# A minibinder against an ArsR family transcriptional regulator

The target, an ArsR family transcriptional regulator: MSARMHLSSAQDAHPRPPGDSDAYARAAEVLALLGDRTRLILLKRLAGGEADVSTLTRASGAARPAVSQHLARLRLAGVVSTRKDGRRVVYSLPEGPVRRVVDEALRLTDR

The starting design, a minibinder of 89 residues: SAEELLKEYAKDNYNVVKEIFVEKGVDEERVKEAFILLLANAEEYIEDKVEEAGGDEEEVAEELLEGEYSKDAIVSTLRKIFKEELESQ

A model of the two together, with the target as the first chain:
């Protein structure tokens, strides 16, 4: 009979390099994406419900081409989702860590 | 119609725009997705402007495609969207 060793050391034999810089690099990229005043406004508005570009433009006070650029960056990074409603693109912020980070970041400035 | 103008605009301009970014190493599917999204936003904007102020949809579309959504303006916007990919070359 043999005892099965339950050791994490088998993961130490993995050929891939340690992921410290990869995980930090990815987190830094996400945080840099969130580190924009207009994008935070857009994400906070989307946390309250889905919206189209016209609604998001009014909520942010930024020029519509700038809002479109921000939304495209968020969509291509997978932070927000889109669906078509007729000719309109409706943006949504899924439940998940991005929503929580935005909420906590705003709580840091608690006013 | 504005939809037909935007489709013709896409046919005329997408390959030139794509080549600018793909030659610099940006993934083609990402360029296509961004281009399509920007044109959908333009279509929405045209619709909103006509609803708010009236006017001919095709004339509004032509003005927008010569200005805020011109080929040069779209390229400029895509450079901002793909800034990190372009800088990593």
């Amino acid at each position: 009979m043999s005892a099965r060793m339950h050791l994490s050391s088998a993961q130490d034999a993995h050929p891939r390099p340690p992921g410290d810089s990869d995980a930090y690099a990815r987190a830094a990229e996400v945080l840099a994406l969130l580190g924009d005043r207009t994008r935070l406004i857009l994400l906070k508005r989307l946390a309250g419900g889905e919206a189209d570009v016209s609604t998001l433009t009014r909520a942010s006070g930024a020029a519509r081409p700038a809002v479109s650029q921000h939304l495209a960056r968020l969509r291509l990074a997978g932070v927000v989702s889109t669906r078509k409603d007729g000719r309109r693109v409706v943006y949504s912020l899924p439940e998940g860590p991005v929503r929580r980070v935005v909420d906590e970041a705003l709580r840091l400035t608690d006013r | 119609s504005a939809e037909e103008l935007l489709k013709e605009y896409a046919k005329d301009n997408y390959n030139v725009v794509k080549e600018i970014f793909v030659e610099k190493g940006v993934d083609e599917e990402r360029v296509k997705e961004a281009f399509i999204l920007l044109l959908a936003n333009a279509e929405e904007y045209i619709e909103d402007k006509v609803e708010e102020a009236g006017g001919d949809e095709e004339e509004v579309a032509e003005e927008l495609l010569e200005g805020e959504y011109s080929k040069d303006a779209i390229v400029s916007t895509l450079r901002k969207i793909f800034k990190e990919e372009l800088e990593s070359q």

The site on the target has two parts. A helical surface carries R64, P65, S68, Q69, A72, R73, R75 and L76. Next to it, R87 sits in a loop, and R88, V89 and Y91 lie in a strand. The site is thus rich in positively charged arginines, with small and nonpolar side chains between them.

The starting binder meets this site mainly through helix 2. Its L37 rests against target A72, R75 and V89, and its N41 against target S68. Acidic residues along the helix form salt bridges: E33 with target R75, E43 with R87, E44 with R64, and D48 with R64 and R88. From binder helix 4, T77 and K80 touch target Q69, while I81 touches target R73.

Each mutant is made from the running best, initially the starting design, and compared with it. All structures and outcomes here come from computational prediction, and none is measured in an experiment.

## Helix 2 and the periphery

The substitution L37K is predicted to be strongly unfavorable for binding. The original leucine, in binder helix 2, lies against target A72, R75 and V89, whereas the lysine mutant cannot be placed on the target with confidence. A plausible reading is that lysine brings a charge into a largely nonpolar contact, and a positive one beside R75. Leucine stays.

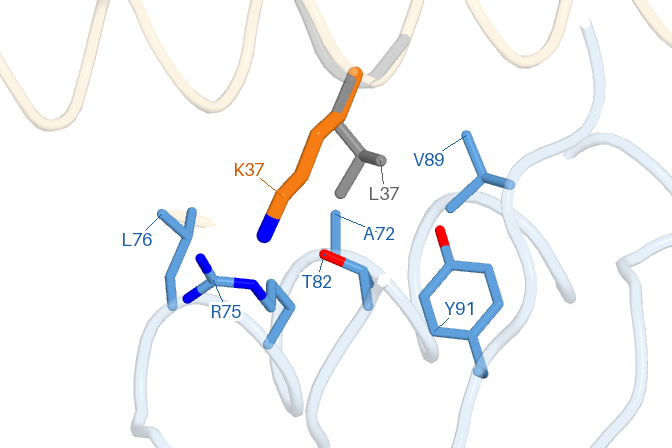
Binder substitution L37K laid onto the earlier pose, with the old side chain in gray, the new one in orange, and target residues including A72, R75 and V89 in blue. Throughout, dashed lines are the polar contacts of just the one model drawn; the discussion ignores those that don't recur across predictions.

For the S76E mutant, predicted affinity stays about level with the running best. Binder position 76 is in helix 4, and neither serine nor glutamate makes a lasting contact with the target from there. Extra negative charge, it seems, is not automatically useful against an arginine-rich site. The substitution is not kept.

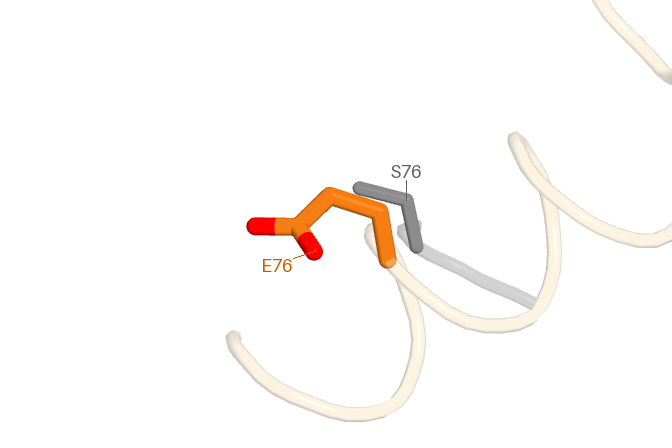
Binder substitution S76E, with no target residue near enough to be drawn.

The likely effect of E47D is that binding gets neither stronger nor weaker. The glutamate in binder helix 2 only grazes target R87, and the shorter aspartate forms a salt bridge with it. Binder E3 and E43 already pair with that arginine, which may be why another partner adds so little. The starting design remains the running best.

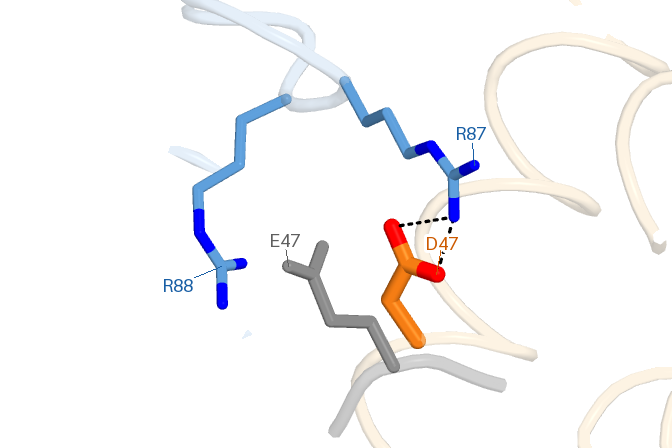
Binder substitution E47D beside target R87 and R88.

As for Y9L, the binder is predicted to end up binding worse. Neither residue at this helix 1 position has a steady contact with the target, and the differences appear elsewhere: binder L37 loses its contact with target V89, and binder K80 its contact with target Q69, although binder T77 gains a hydrogen bond to Q69. The tyrosine may help hold the binder's helices in position, so that replacing it disturbs the interface indirectly. Y9 is retained.

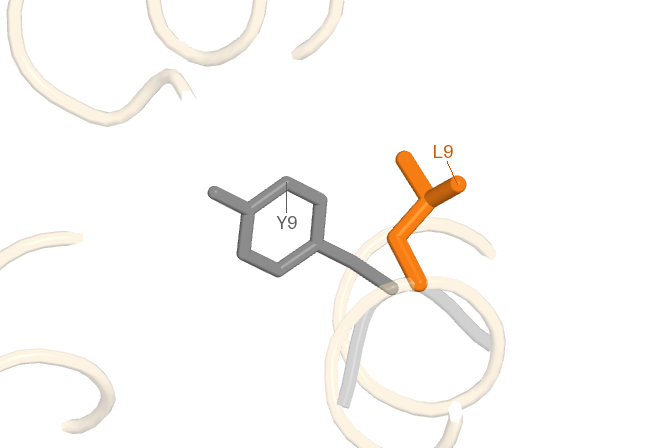
Binder substitution Y9L, with the old binder laid onto the new pose and no target residue in range.

## The middle of helix 2

Introducing N41L into the binder lowers its predicted affinity for the target. Asparagine sits against target S68, and with leucine no reliable binding arrangement emerges. The two side chains are similar in size, so the loss of polarity is the more likely cause: leucine has nothing to offer a neighboring serine hydroxyl in exchange for the water it displaces. The mutant is set aside.

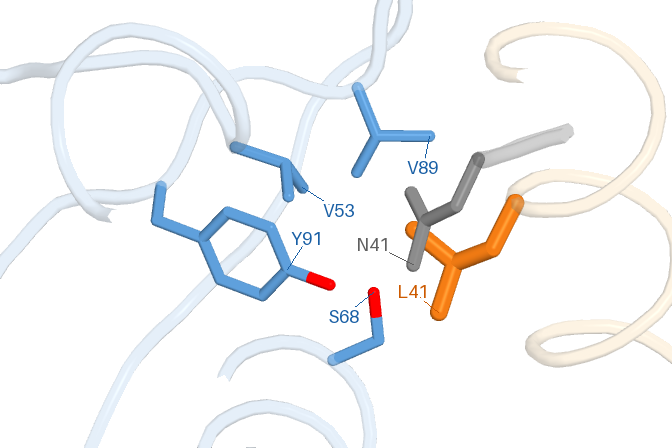
Binder substitution N41L with target V53, S68, V89 and Y91.

What L37W does to modelled binding is reduce it sharply. Leucine fits against target A72, R75 and V89, but the tryptophan mutant has no well-defined position on the target. Tryptophan is also hydrophobic, so nonpolar character alone appears insufficient, and its large, rigid ring probably needs more room than this spot provides. The running best is unchanged.

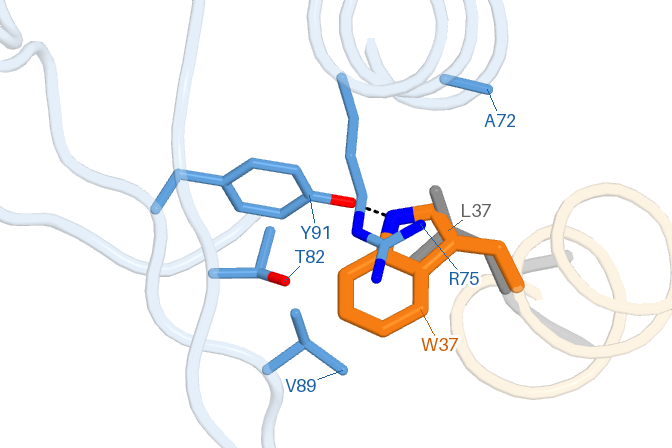
Binder substitution L37W with target A72, R75, T82, V89 and Y91.

L37E is computed to be highly unfavorable for binding. The leucine's packing gives way to an uncertain complex, with no dependable contacts to inspect. One might expect glutamate to pair with target R75, but any such attraction seems to be outweighed by the cost of putting a carboxylate against target A72 and V89. The binder keeps L37.

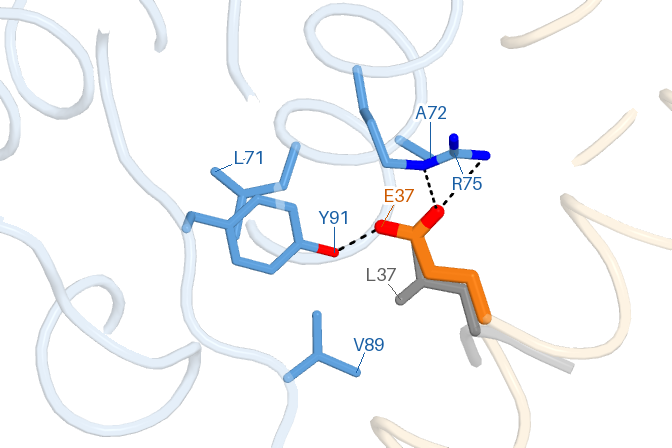
Binder substitution L37E with target L71, A72, R75, V89 and Y91.

For the L37V mutant, predicted affinity falls far below that of the running best. Even this modest change leaves the binder without a trustworthy placement. Valine is shorter than leucine and branches closer to the backbone, so it may fail to reach target A72, R75 and V89, and it is also less suited to a helix. It is discarded. Together, the mutants at position 37 suggest that both shape and chemistry matter there.

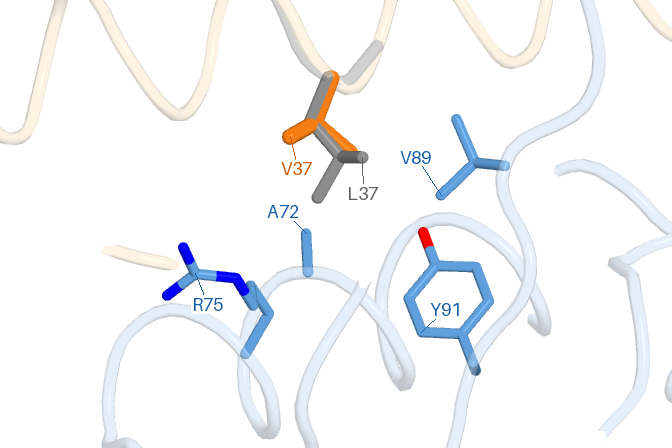
Binder substitution L37V laid onto the earlier pose, with target A72, R75, V89 and Y91.

The expected effect of N41D is that binding gets stronger. Aspartate preserves the asparagine's packing against target S68, and adds a hydrogen bond to that serine and a salt bridge with target R64. The gain probably comes from keeping nearly the same shape while placing a negative charge where both neighbors can use it. N41D is carried forward in the new running best.

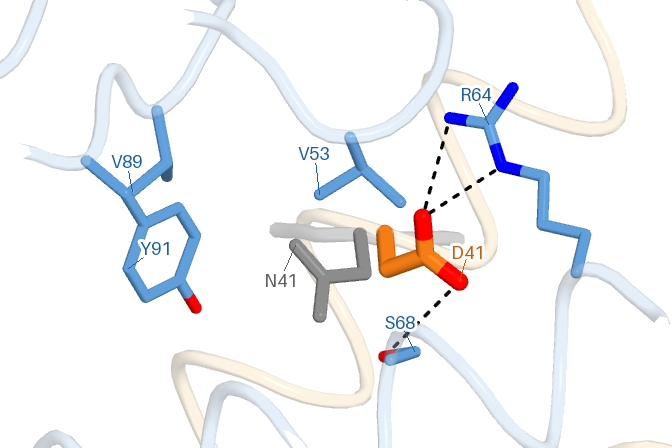
Binder substitution N41D with target V53, R64, S68, V89 and Y91.

As for I36E, the binder ends up binding better in the prediction. Although position 36 adjoins L37 in helix 2, neither isoleucine nor glutamate engages the target consistently. Elsewhere, binder loop residue Y69 comes to rest on target P65. A small shift in the binder or a longer-range attraction to the positive site could be responsible, but the contacts do not settle the matter. The running best now carries I36E and N41D.

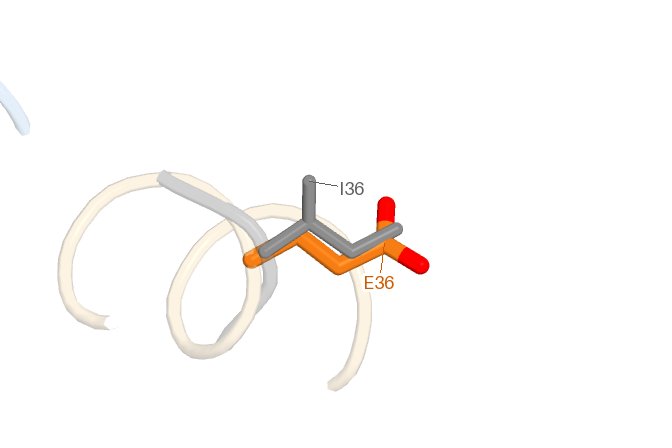
Binder substitution I36E, with no target residue close enough to appear.

Introducing L37W into this updated binder greatly lowers its predicted affinity. Here leucine lies against target A72 and R75, and tryptophan again leaves the arrangement of the complex in doubt. The acidic residues added at binder positions 36 and 41 apparently cannot make up for a poor fit between them, and leucine stays.

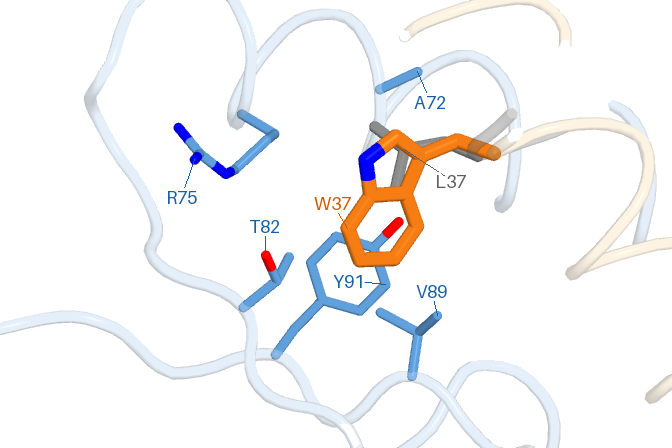
Binder substitution L37W laid onto the earlier pose, near target A72, R75, V89 and Y91.

What D41I does to predicted binding, relative to the running best, is reduce it severely. Aspartate has a salt bridge with target R64 and a hydrogen bond to S68, whereas isoleucine merely brushes target S68, A72 and Y91. Among other changes, binder E44 loses its hydrogen bond to the backbone of target V89 and approaches the like-charged target D52. Binder L38 and Y69 also lose their contacts with target S68 and P65, respectively. Taken with N41L, this suggests that position 41 needs a polar side chain. D41 is retained.

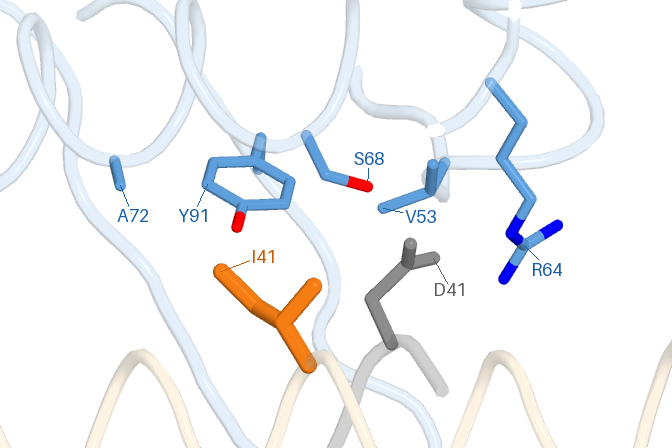
Binder substitution D41I with target V53, R64, S68, A72 and Y91.

## Where helices 2 and 4 meet the target's helical surface

T77D is predicted to have essentially no effect on binding. Aspartate lies against target Q69 from binder helix 4, as threonine does. Around it, contacts are traded: binder D48 gains a salt bridge with target R87 and binder K80 a backbone hydrogen bond to target R73, while binder D41 loses its hydrogen bond to target S68. Binder E44 gives up its polar links to target R88 and V89 and nears target D52. These changes may roughly cancel, and T77D is not kept.

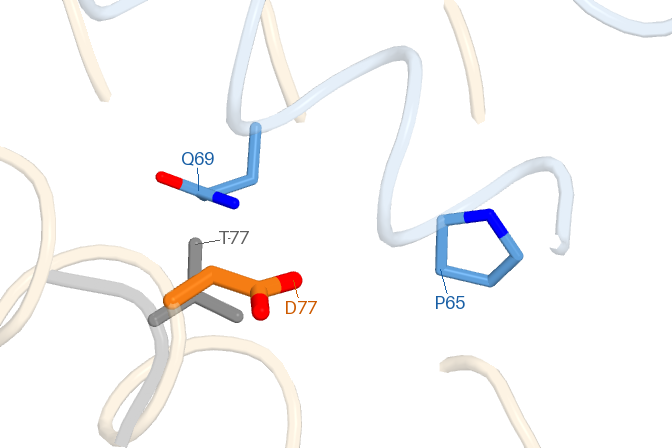
Binder substitution T77D beside target P65 and Q69.

For the A34L mutant, computed affinity falls steeply. The alanine in binder helix 2 makes only glancing contact with target L76, and the leucine mutant finds no convincing way to sit on the target. A light contact can look like a gap waiting to be filled, but here a small side chain is probably what lets the helices approach closely. Alanine stays.

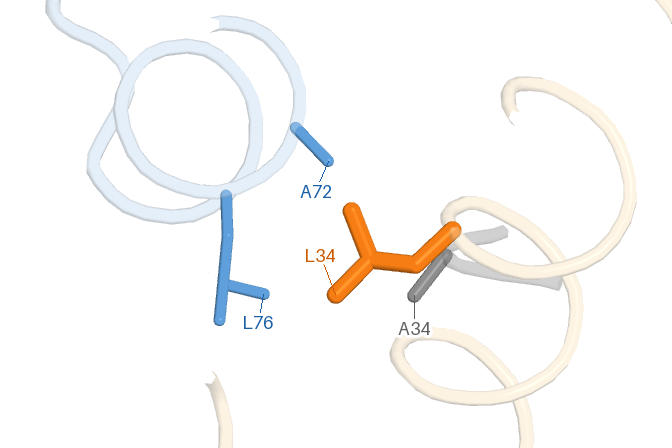
Binder substitution A34L beside target A72 and L76.

The likely effect of L38Y is that binding gets weaker. In the running best, this helix 2 leucine leans on target S68, while tyrosine holds no persistent contact with the target. The longer aromatic side chain may be unable to settle into the space leucine uses. The substitution is dropped.

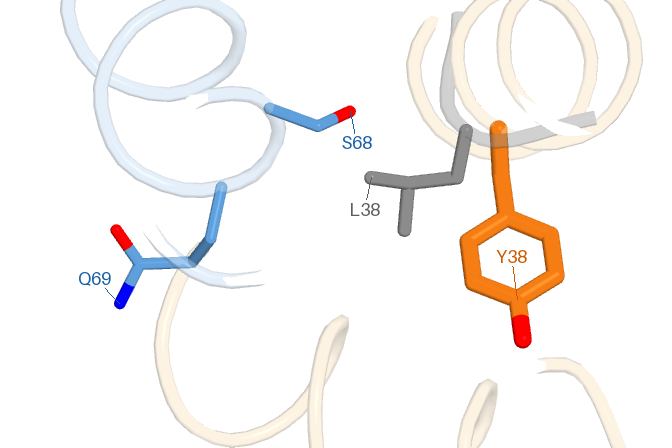
Binder substitution L38Y beside target S68 and Q69.

As for T77S, the binder is predicted to end up binding better. Serine keeps the threonine's contact with target Q69. Farther along helix 4, binder K80 gains a backbone hydrogen bond to target R73, and binder I81 now also reaches Q69. Removing threonine's methyl group may let the helix settle more closely. The same K80 bond appears with T77D, so serine's advantage may lie in gaining it without sacrificing contacts on helix 2. T77S joins I36E and N41D in the running best.

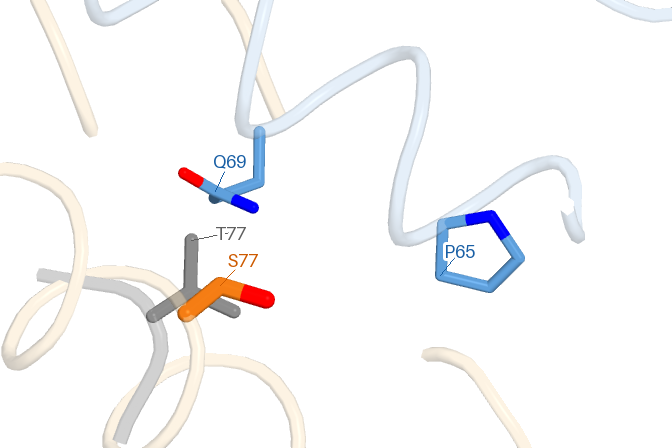
Binder substitution T77S beside target P65 and Q69.

Introducing I81M lowers the binder's expected affinity by a large margin. Methionine touches the same target residues as isoleucine, namely Q69, A72 and R73, so the local contacts do not explain the result. On helix 2, binder D41 and E44 lose their hydrogen bonds to target S68 and V89, binder D48 loses its salt bridge with target R64, and E44 moves near target D52. Perhaps the branched isoleucine seats the binder better than flexible methionine, though T77D tolerates several of the same changes. I81 is retained.

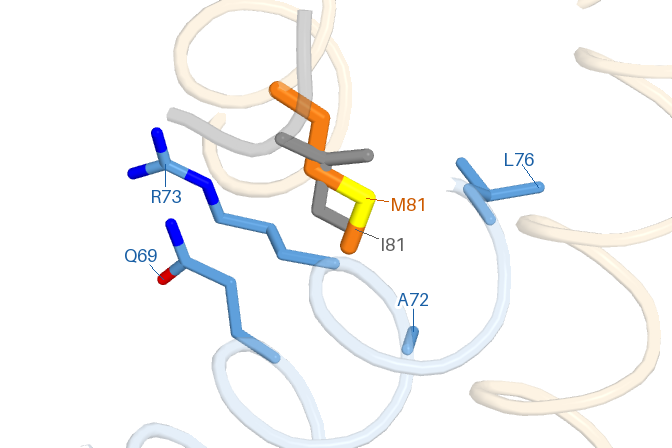
Binder substitution I81M with target Q69, A72, R73 and L76.

What L38Y does to modelled binding, now alongside S77, is reduce it. Leucine again rests on target S68, which the tyrosine only skims. Seeing this in two backgrounds strengthens the inference that leucine's shape suits the position better, and the running best stands.

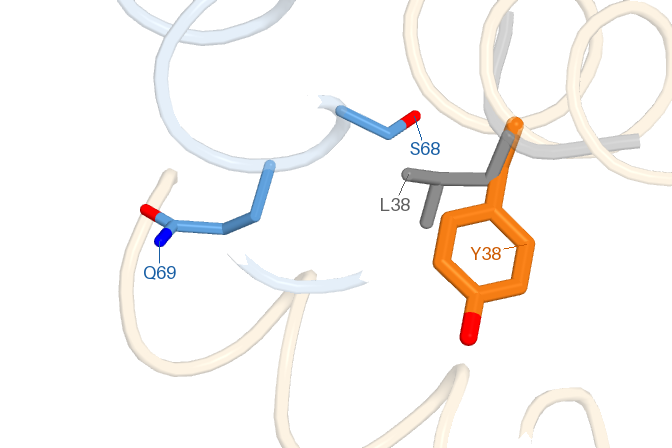
Binder substitution L38Y shown with target S68 and Q69.

## The interface as a whole

The best design overall carries I36E, N41D and T77S, and is predicted to bind far better than the starting design, with a confidently modelled interface.

Its sequence: SAEELLKEYAKDNYNVVKEIFVEKGVDEERVKEAFELLLADAEEYIEDKVEEAGGDEEEVAEELLEGEYSKDAIVSSLRKIFKEELESQ

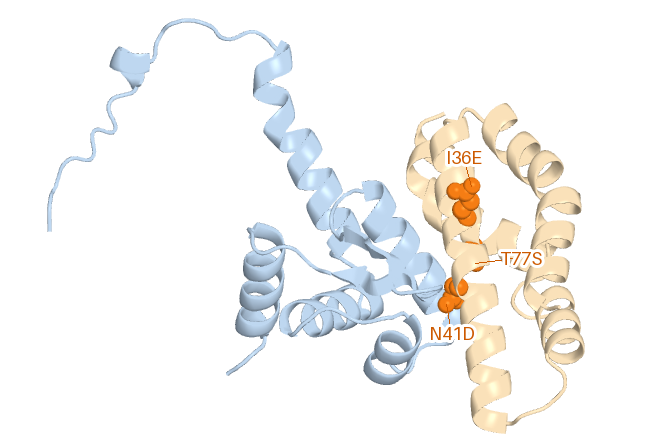
The whole final complex, with the target in pale blue, the binder in pale orange, and the side chains changed by I36E, N41D and T77S as orange spheres.

Against the target's helical surface, the predictions favor closely fitted nonpolar side chains. Binder position 37 wants leucine against target A72 and R75, and the larger, smaller and charged replacements tried all fare far worse. Alanine is preferred to leucine at binder position 34, leucine to tyrosine at 38, and isoleucine to methionine at 81. At 77, facing target Q69, the small serine does best of the residues tried.

Toward the target's arginines, the predictions favor well-placed acidic residues. The clearest case is aspartate at binder position 41, which engages both R64 and S68 of the target. Binder E44 and D48 pair with target R64 and R88, and binder E3, E43 and E47 with target R87, although no mutant tests the removal of these charges. Away from direct contact, glutamate is favored over isoleucine at binder position 36, and tyrosine over leucine at 9.

On these predictions, a designer should avoid replacing L37 or I81, adding bulk at positions 34 and 38, and putting a hydrophobic side chain at position 41.